Our target was the hydrolase ydeN from Corynebacterium, or possibly one domain of it: MHFYIVHGYQASPDSHWFPWLEQRLTADGQHAVHTIALPDPNAPKLDEWVEAILNEIGRPDSDTCIITHSLGGIALLHYLTALEGEWELPGLFIVSGFVEKLRVIPELDEFIGQAHVDLPAIKPHIAHTEVFVSTNDILVDPVLTQQLADALSATPITIHEAGHFLESDGYTEFPQLGERLTQWLRSL

Our starting design was a minibinder of 68 residues: FDLSGMSEEEMIKTYRDIAENNKNPEIRERAQILLDAALKLLGNPAKFAEYKHYLEKALEDIEEEERQ

Here is the predicted structure of the unmutated complex.
């Protein structure tokens, strides 16, 4: 598998649980992992993020799995919506994702408002989707992430009091995500 | 415009007043969401400090809309 991690607002490839997950997924030497370094993460622009995603992933295939966090989720879904022709995505793992504006972070309204996401159009290309929801996420209302899960016909995985899955929330490791990825890989 | 920053109590009081009394129902709903977020942060001063600038910016946006 080629794994891609798509980070969120104000993050980098070295943020939160991303390095831990990369080490976990590469431990047996059977997988490649790429955390995409998205441009200007403190002042993000949708077009620049989508271009970076396209340059790193190109077209998903039978060997591709994508993991998103927060704002990276809507950028990734926009990228999938813009794809033309044949593509397939074996796995999509969304952590605190959303496709609506965040009342707590109005500086992201332009980024979010420019996104075009057609979930009915992209869903048939995705073989497996899992969505992670934190019960006390203050930045991304859990209802928004639940609604995204429902639109993708995914059963949400609810994590009690995980905050926004940030390092400051204690998420330098993410064992629940790691276990789900292990189980999914065994099911292939 | 006040750069001294609002205390937690001042922020909660301001959002509650907007949520209860503003003439625009959409602004009342936005203020209620921000009030609920601020109330969840009261027991965690470090996390309140981390998220405070988002809450202050969101209030600033509401006040700017009202000036129009």
């Amino acid at each position: 598998m080629h794994f891609y991690i798509v980070h969120g607002y104000q993050a980098s490839p070295d943020s939160h649980w991303f390095p831990w997950l990369e080490q976990r997924l590469t431990a047996d030497g059977q997988h490649a992992v790429h955390t995409i370094a998205l441009p200007d993460p403190n002042a993000p622009k949708l077009d620049e993020w989508v271009e970076a995603i396209l340059n790193e992933i190109g077209r998903p295939d039978s060997d591709t799995c994508i993991i998103t966090h927060s704002l990276g989720g809507i950028a990734l879904l926009h990228y999938l919506t813009a794809l033309e022709g044949e593509w397939e995505l074996p796995g999509l793992f969304i952590v605190s994702g959303f496709v609506e504006k965040l009342r707590v972070i109005p500086e992201l309204d332009e980024f979010i408002g420019q996104a075009h996401v057609d979930l009915p159009a992209i869903k048939p290309h995705i073989a497996h989707t899992e969505v992670f929801v934190s019960t006390n996420d203050i930045l991304v209302d859990p209802v928004l992430t639940q609604q995204l899960a429902d639109a993708l016909s995914a059963t949400p995985i609810t994590i009690h009091e995980a905050g926004h899955f940030l390092e400051s929330d204690g998420y330098t490791e993410f064992p629940q995500l790691g276990e789900r990825l292990t189980q999914w890989l065994r099911s292939l | 415009f006040d750069l001294s920053g609002m205390s937690e109590e001042e922020m909660i009081k301001t959002y509650r007043d907007i949520a209860e009394n503003n003439k625009n129902p959409e602004i009342r709903e936005r203020a209620q969401i921000l009030l609920d977020a601020a109330l969840k942060l009261l027991g965690n001063p470090a996390k309140f400090a981390e998220y405070k600038h988002y809450l202050e910016k969101a209030l600033e946006d509401i006040e700017e809309e009202e000036r129009q």

The site on the target lay mostly in loops. One stretch ran from Arg103 through Val104, Ile105 and Pro106 to Glu107. Another held the hydrophobic pair Ile138 and Leu139, near Asp141. Tyr9, Gln10, Ser168 and Asp169 offered further contacts.

The binder faced this surface with its second and third helices. Its Tyr51 rested on Ile138 and Leu139, while its Tyr54 reached Tyr9, Gln10, Val104, Ile105, Glu107 and Leu139. Every structure and binding effect here was predicted by computation, and none was measured. Each candidate was compared with the parent sequence, meaning the best design up to that point.

## Candidate 1: positions 50 and 51

With E50Q/Y51W, the modelled interface deteriorated sharply. On the binder's third helix, Glu50 had hydrogen bonded to the target's Ser168, and Tyr51 had lain against Ile138 and Leu139. The candidate could not be placed reliably. Losing the charge or enlarging the ring might have been responsible, but the two were not separated.

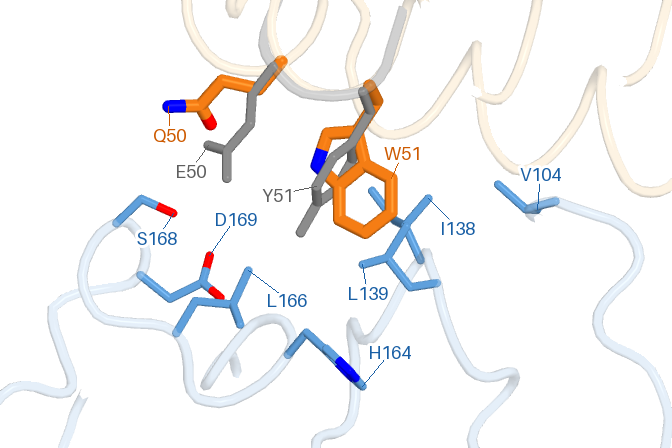
E50Q/Y51W is overlaid on the parent's pose near Ile138, Leu139 and Ser168, with old side chains gray, new ones orange and target residues blue. Here and below, any dashes link polar atoms that lie close in one sampled model; the discussion ignores those that don't recur across predictions.

## Candidate 2: position 61

D61F made the modelled interface deteriorate severely. Asp61, further along the third helix, had touched the target's Pro106. Aromatic rings often sit well against proline, yet no dependable binding arrangement emerged, and the contacts did not reveal why.

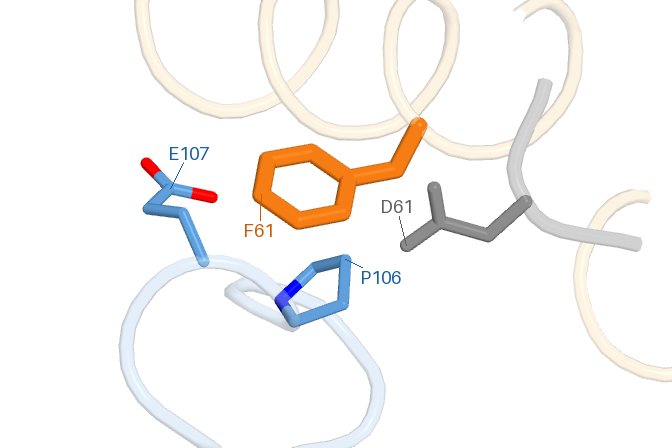
D61F is shown with the target's Pro106 and Glu107.

## Candidate 3: position 30

A large deterioration of the modelled interface followed R30W. Arg30, on the second helix, had leaned against the target's Arg103, putting like charges close together. Tryptophan removed that pairing but left the binder's placement uncertain, so it may have been a poor fit.

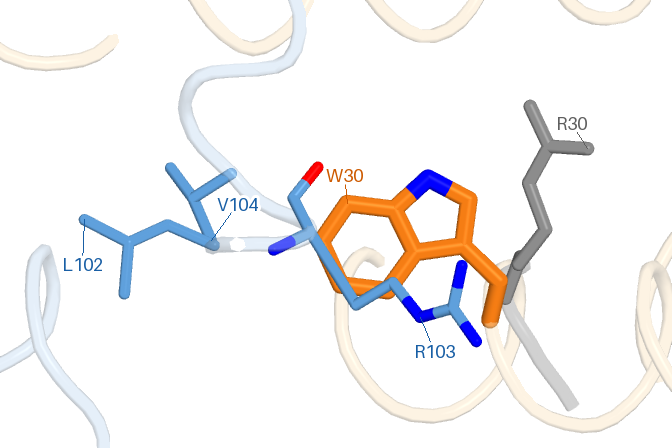
R30W is overlaid on the parent's pose beside the target's Leu102, Arg103 and Val104.

## Candidate 4: position 33

With I33Y, the modelled interface improved. Ile33, on the second helix, had touched only the target's Arg103. Tyrosine kept that contact and also reached Asp141, forming a hydrogen bond. Its longer reach and hydroxyl probably suited this charged patch. Elsewhere, the binder's Arg30 no longer held its charge close to Arg103, and Tyr54 lost contact with Glu107. This became the parent sequence.

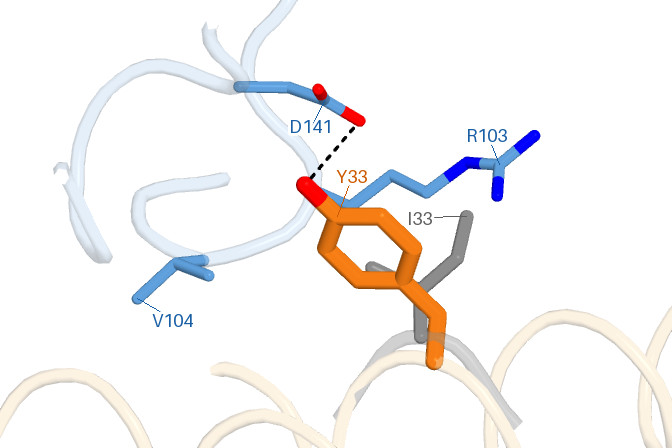
I33Y is shown with the target's Arg103, Val104 and Asp141.

## Candidate 5: positions 33 and 41

The modelled interface deteriorated greatly under Y33Q/L41I, both on the second helix. Tyr33 had bridged the target's Arg103 and Asp141, and Leu41 had rested on Ile138. No convincing complex was predicted. Glutamine lacks tyrosine's flat ring, and isoleucine branches closer to the backbone than leucine, so either could have disturbed the fit.

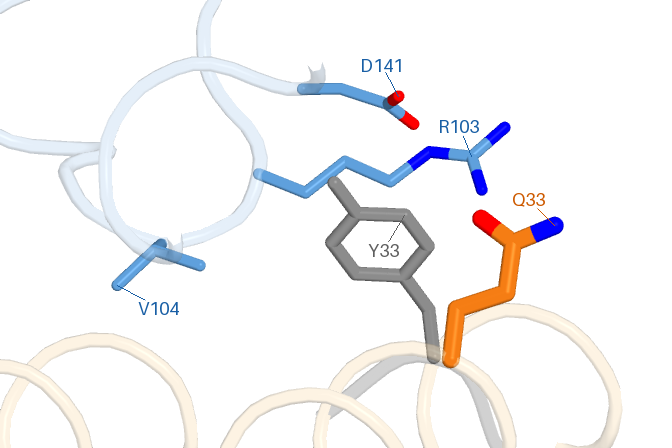
Y33Q is overlaid on the parent's pose near the target's Arg103, Val104 and Asp141.

## Candidate 6: positions 34 and 57

L34N/K57F improved the modelled interface. On the second helix, Leu34 had touched the target's Val104, whereas asparagine hydrogen bonded to the backbone of Arg103. On the third, Lys57 had only grazed Pro106 and Glu107, whereas phenylalanine settled against both.

Loops often leave backbone groups free for an amide to bind, and proline offers a ring a nonpolar surface, so either substitution could have helped. The pair was carried forward, although the binder's Asp61 now lay near the similarly charged Asp109 of the target.

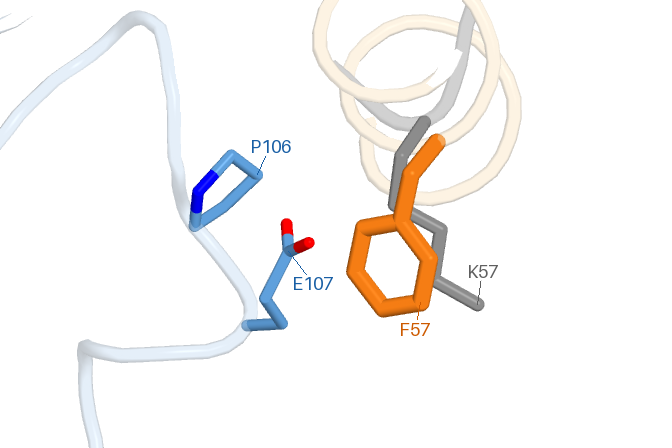
K57F is shown with the target's Pro106 and Glu107.

## Candidate 7: position 30

In this parent sequence, R30W caused the modelled interface to deteriorate steeply. Arg30 had scarcely touched the target's Arg103, while tryptophan lay against it and hydrogen bonded to its backbone. However, the binder's Glu29 lost a salt bridge to Arg103, and Tyr33 lost its hydrogen bond to Asp141. Those losses apparently outweighed both the new contacts and Asp61's separation from Asp109.

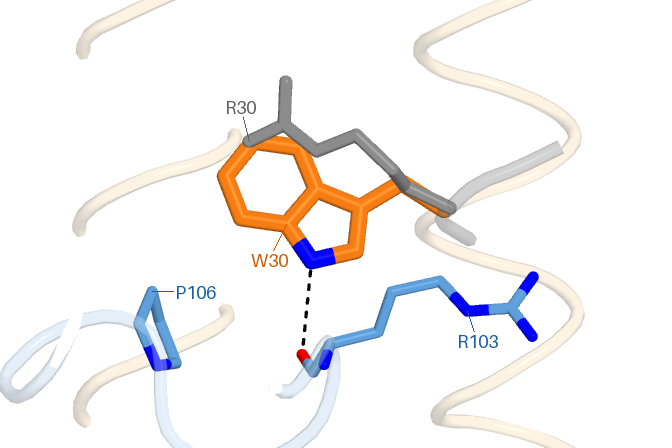
R30W is shown with the target's Arg103 and Pro106.

## Candidate 8: positions 34 and 58

For N34L/A58I, the modelled interface deteriorated heavily. Asn34 had bonded to the backbone of the target's Arg103, and Ala58, on the third helix, had sat against Pro106. The candidate had no trustworthy placement. Since earlier parents had accommodated Leu34, crowding by isoleucine was a reasonable suspect, though it was never tested alone.

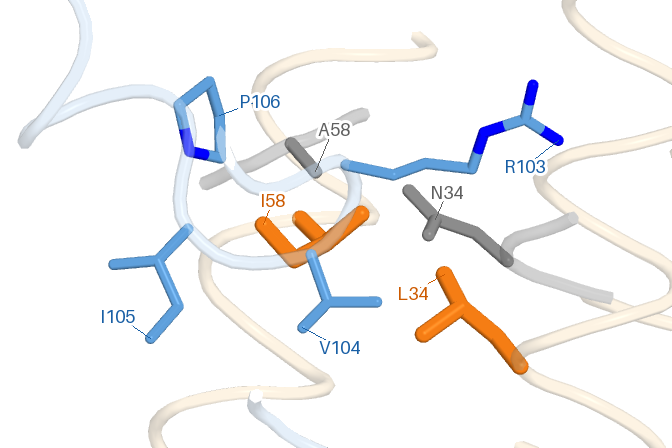
N34L/A58I is shown with the target's Arg103, Val104, Ile105 and Pro106.

## Candidate 9: position 29

E29D brought an improvement in the modelled interface. Glu29, on the second helix, had both pressed against the target's Arg103 and formed a salt bridge with it. Aspartate, one carbon shorter, kept just the salt bridge.

The shorter acid may have let its neighbours settle. The binder's Arg30 now rested on Arg103, Asn34 touched Val104, and Tyr33 exchanged its hydrogen bond to Asp141 for one to the backbone of Ile138. This candidate became the parent sequence.

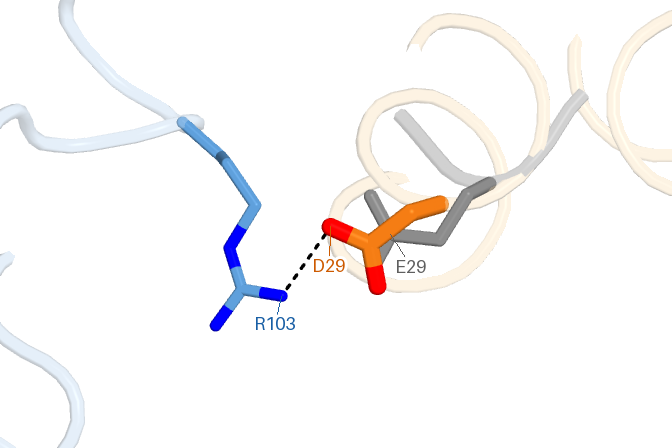
E29D is shown with the target's Arg103.

## Candidate 10: positions 29 and 50

After D29W/E50N, the modelled interface deteriorated drastically. Asp29 had paired with the target's Arg103, and Glu50 with Ser168. With both acids replaced, the binder found no reliable position. Losing these polar anchors was a plausible cause, but their individual shares remained unknown.

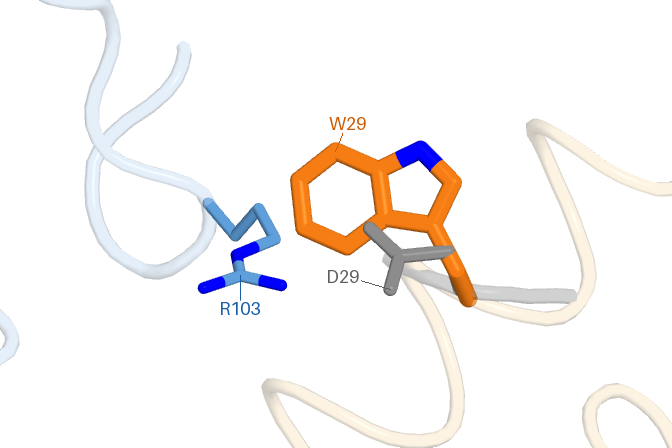
D29W is overlaid on the parent's pose beside the target's Arg103.

## Candidate 11: position 30

With Asp29 in place, R30W made the modelled interface deteriorate markedly. Arg30 had rested on the target's Arg103. Tryptophan did so too, bonded to its backbone and reached Pro106. Meanwhile, the binder's Tyr33 lost its bond to the Ile138 backbone, and Phe57 lost contact with Glu107. Across these backgrounds, the bulky ring seemed to unsettle the surrounding interface.

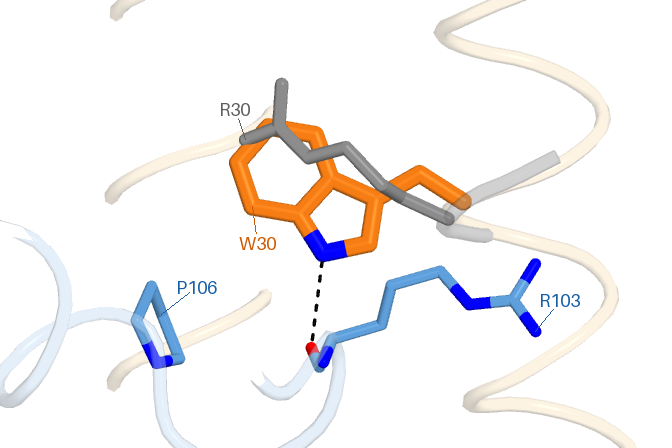
R30W is shown beside the target's Arg103 and Pro106.

## Candidate 12: position 55

The modelled interface deteriorated with L55F. Leu55, on the third helix, had only brushed the target's Val104, and phenylalanine made fuller contact. Nothing was seen to be lost, so the contacts did not explain the result.

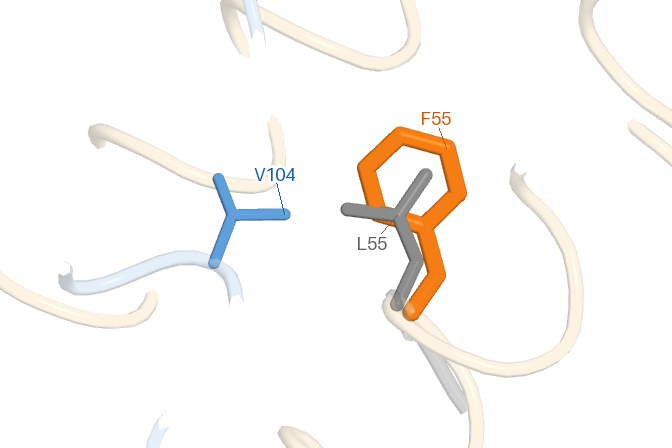
L55F is shown with the target's Val104.

## Candidate 13: position 47

K47R led to a major deterioration of the modelled interface. Lys47, on the third helix, had formed a hydrogen bond to the target's Ser168 and a salt bridge with Asp169. Arginine kept only the salt bridge, although the binder's Glu50 gained packing against Ser168 and Tyr51 gained a hydrogen bond to Asp169. Lysine's compact tip perhaps served both partners better, but these shifts hardly explained so large an effect.

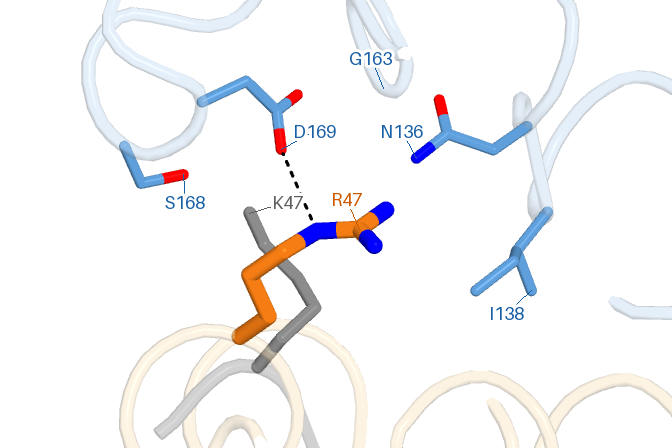
K47R is shown with the target's Ile138, Ser168 and Asp169.

## Candidate 14: position 51

Under Y51R, the modelled interface deteriorated substantially. Tyr51 had covered the target's Ile138 and Leu139, and with arginine no credible complex emerged. A flexible, charged side chain probably suited this hydrophobic patch poorly. The earlier candidate carrying tryptophan here had also fared badly, albeit with a second substitution.

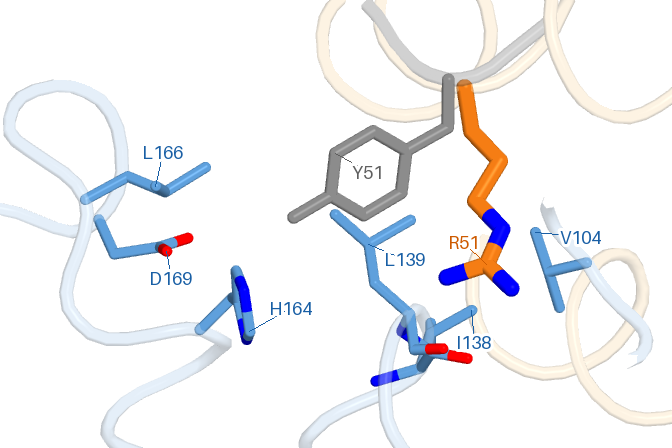
Y51R is overlaid on the parent's pose near the target's Ile138, Leu139 and Asp169.

## Candidate 15: position 66

E66A left the modelled interface essentially unchanged. Near the end of the third helix, neither glutamate nor alanine made lasting contact with the target, which fitted the result. The parent sequence was retained.

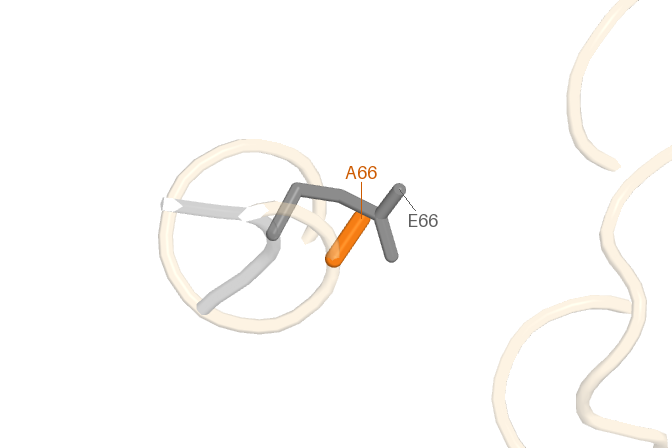
E66A is shown with no target residue near enough to be drawn.

## What the predictions favored

The best design was candidate 9, carrying E29D/I33Y/L34N/K57F: FDLSGMSEEEMIKTYRDIAENNKNPEIRDRAQYNLDAALKLLGNPAKFAEYKHYLEFALEDIEEEERQ

Its modelled interface was greatly improved over the start and was predicted with confidence.

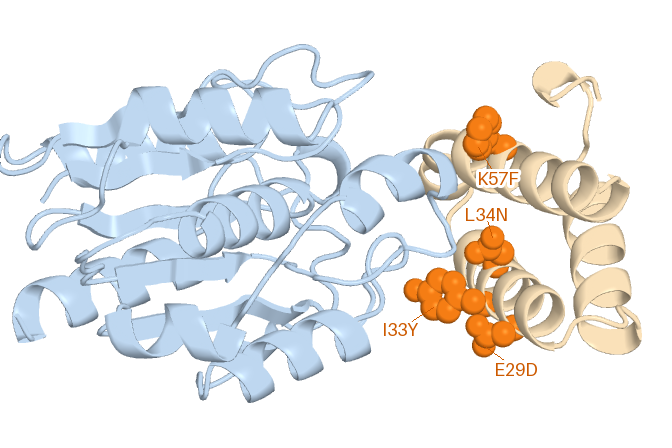
The final complex is shown with the target pale blue, the binder pale orange and the side chains that differ from the start as orange spheres.

Around the target's Arg103, the predictions favored a short acid at binder position 29, arginine over tryptophan at 30, and a tyrosine at 33 that also reached Asp141 and the Ile138 backbone. Asparagine at 34, bonding to the Arg103 backbone, and phenylalanine at 57, lying on Pro106, were favored as a pair.

The hydrophobic contacts rested on the binder's Tyr51 and Leu41 at Ile138, with Ala58 against Pro106 and the never-varied Tyr54 spanning several loops. At the target's Ser168 and Asp169, the predictions favored lysine over arginine at position 47. Glu50 bonded to Ser168 alongside it, but was never changed alone.

The predictions argued against tryptophan at 30, arginine at 51, and phenylalanine at 55 or 61. Extra contact was not enough on this target: the favored side chains fitted alongside the salt bridge to Arg103 and the existing hydrophobic contacts.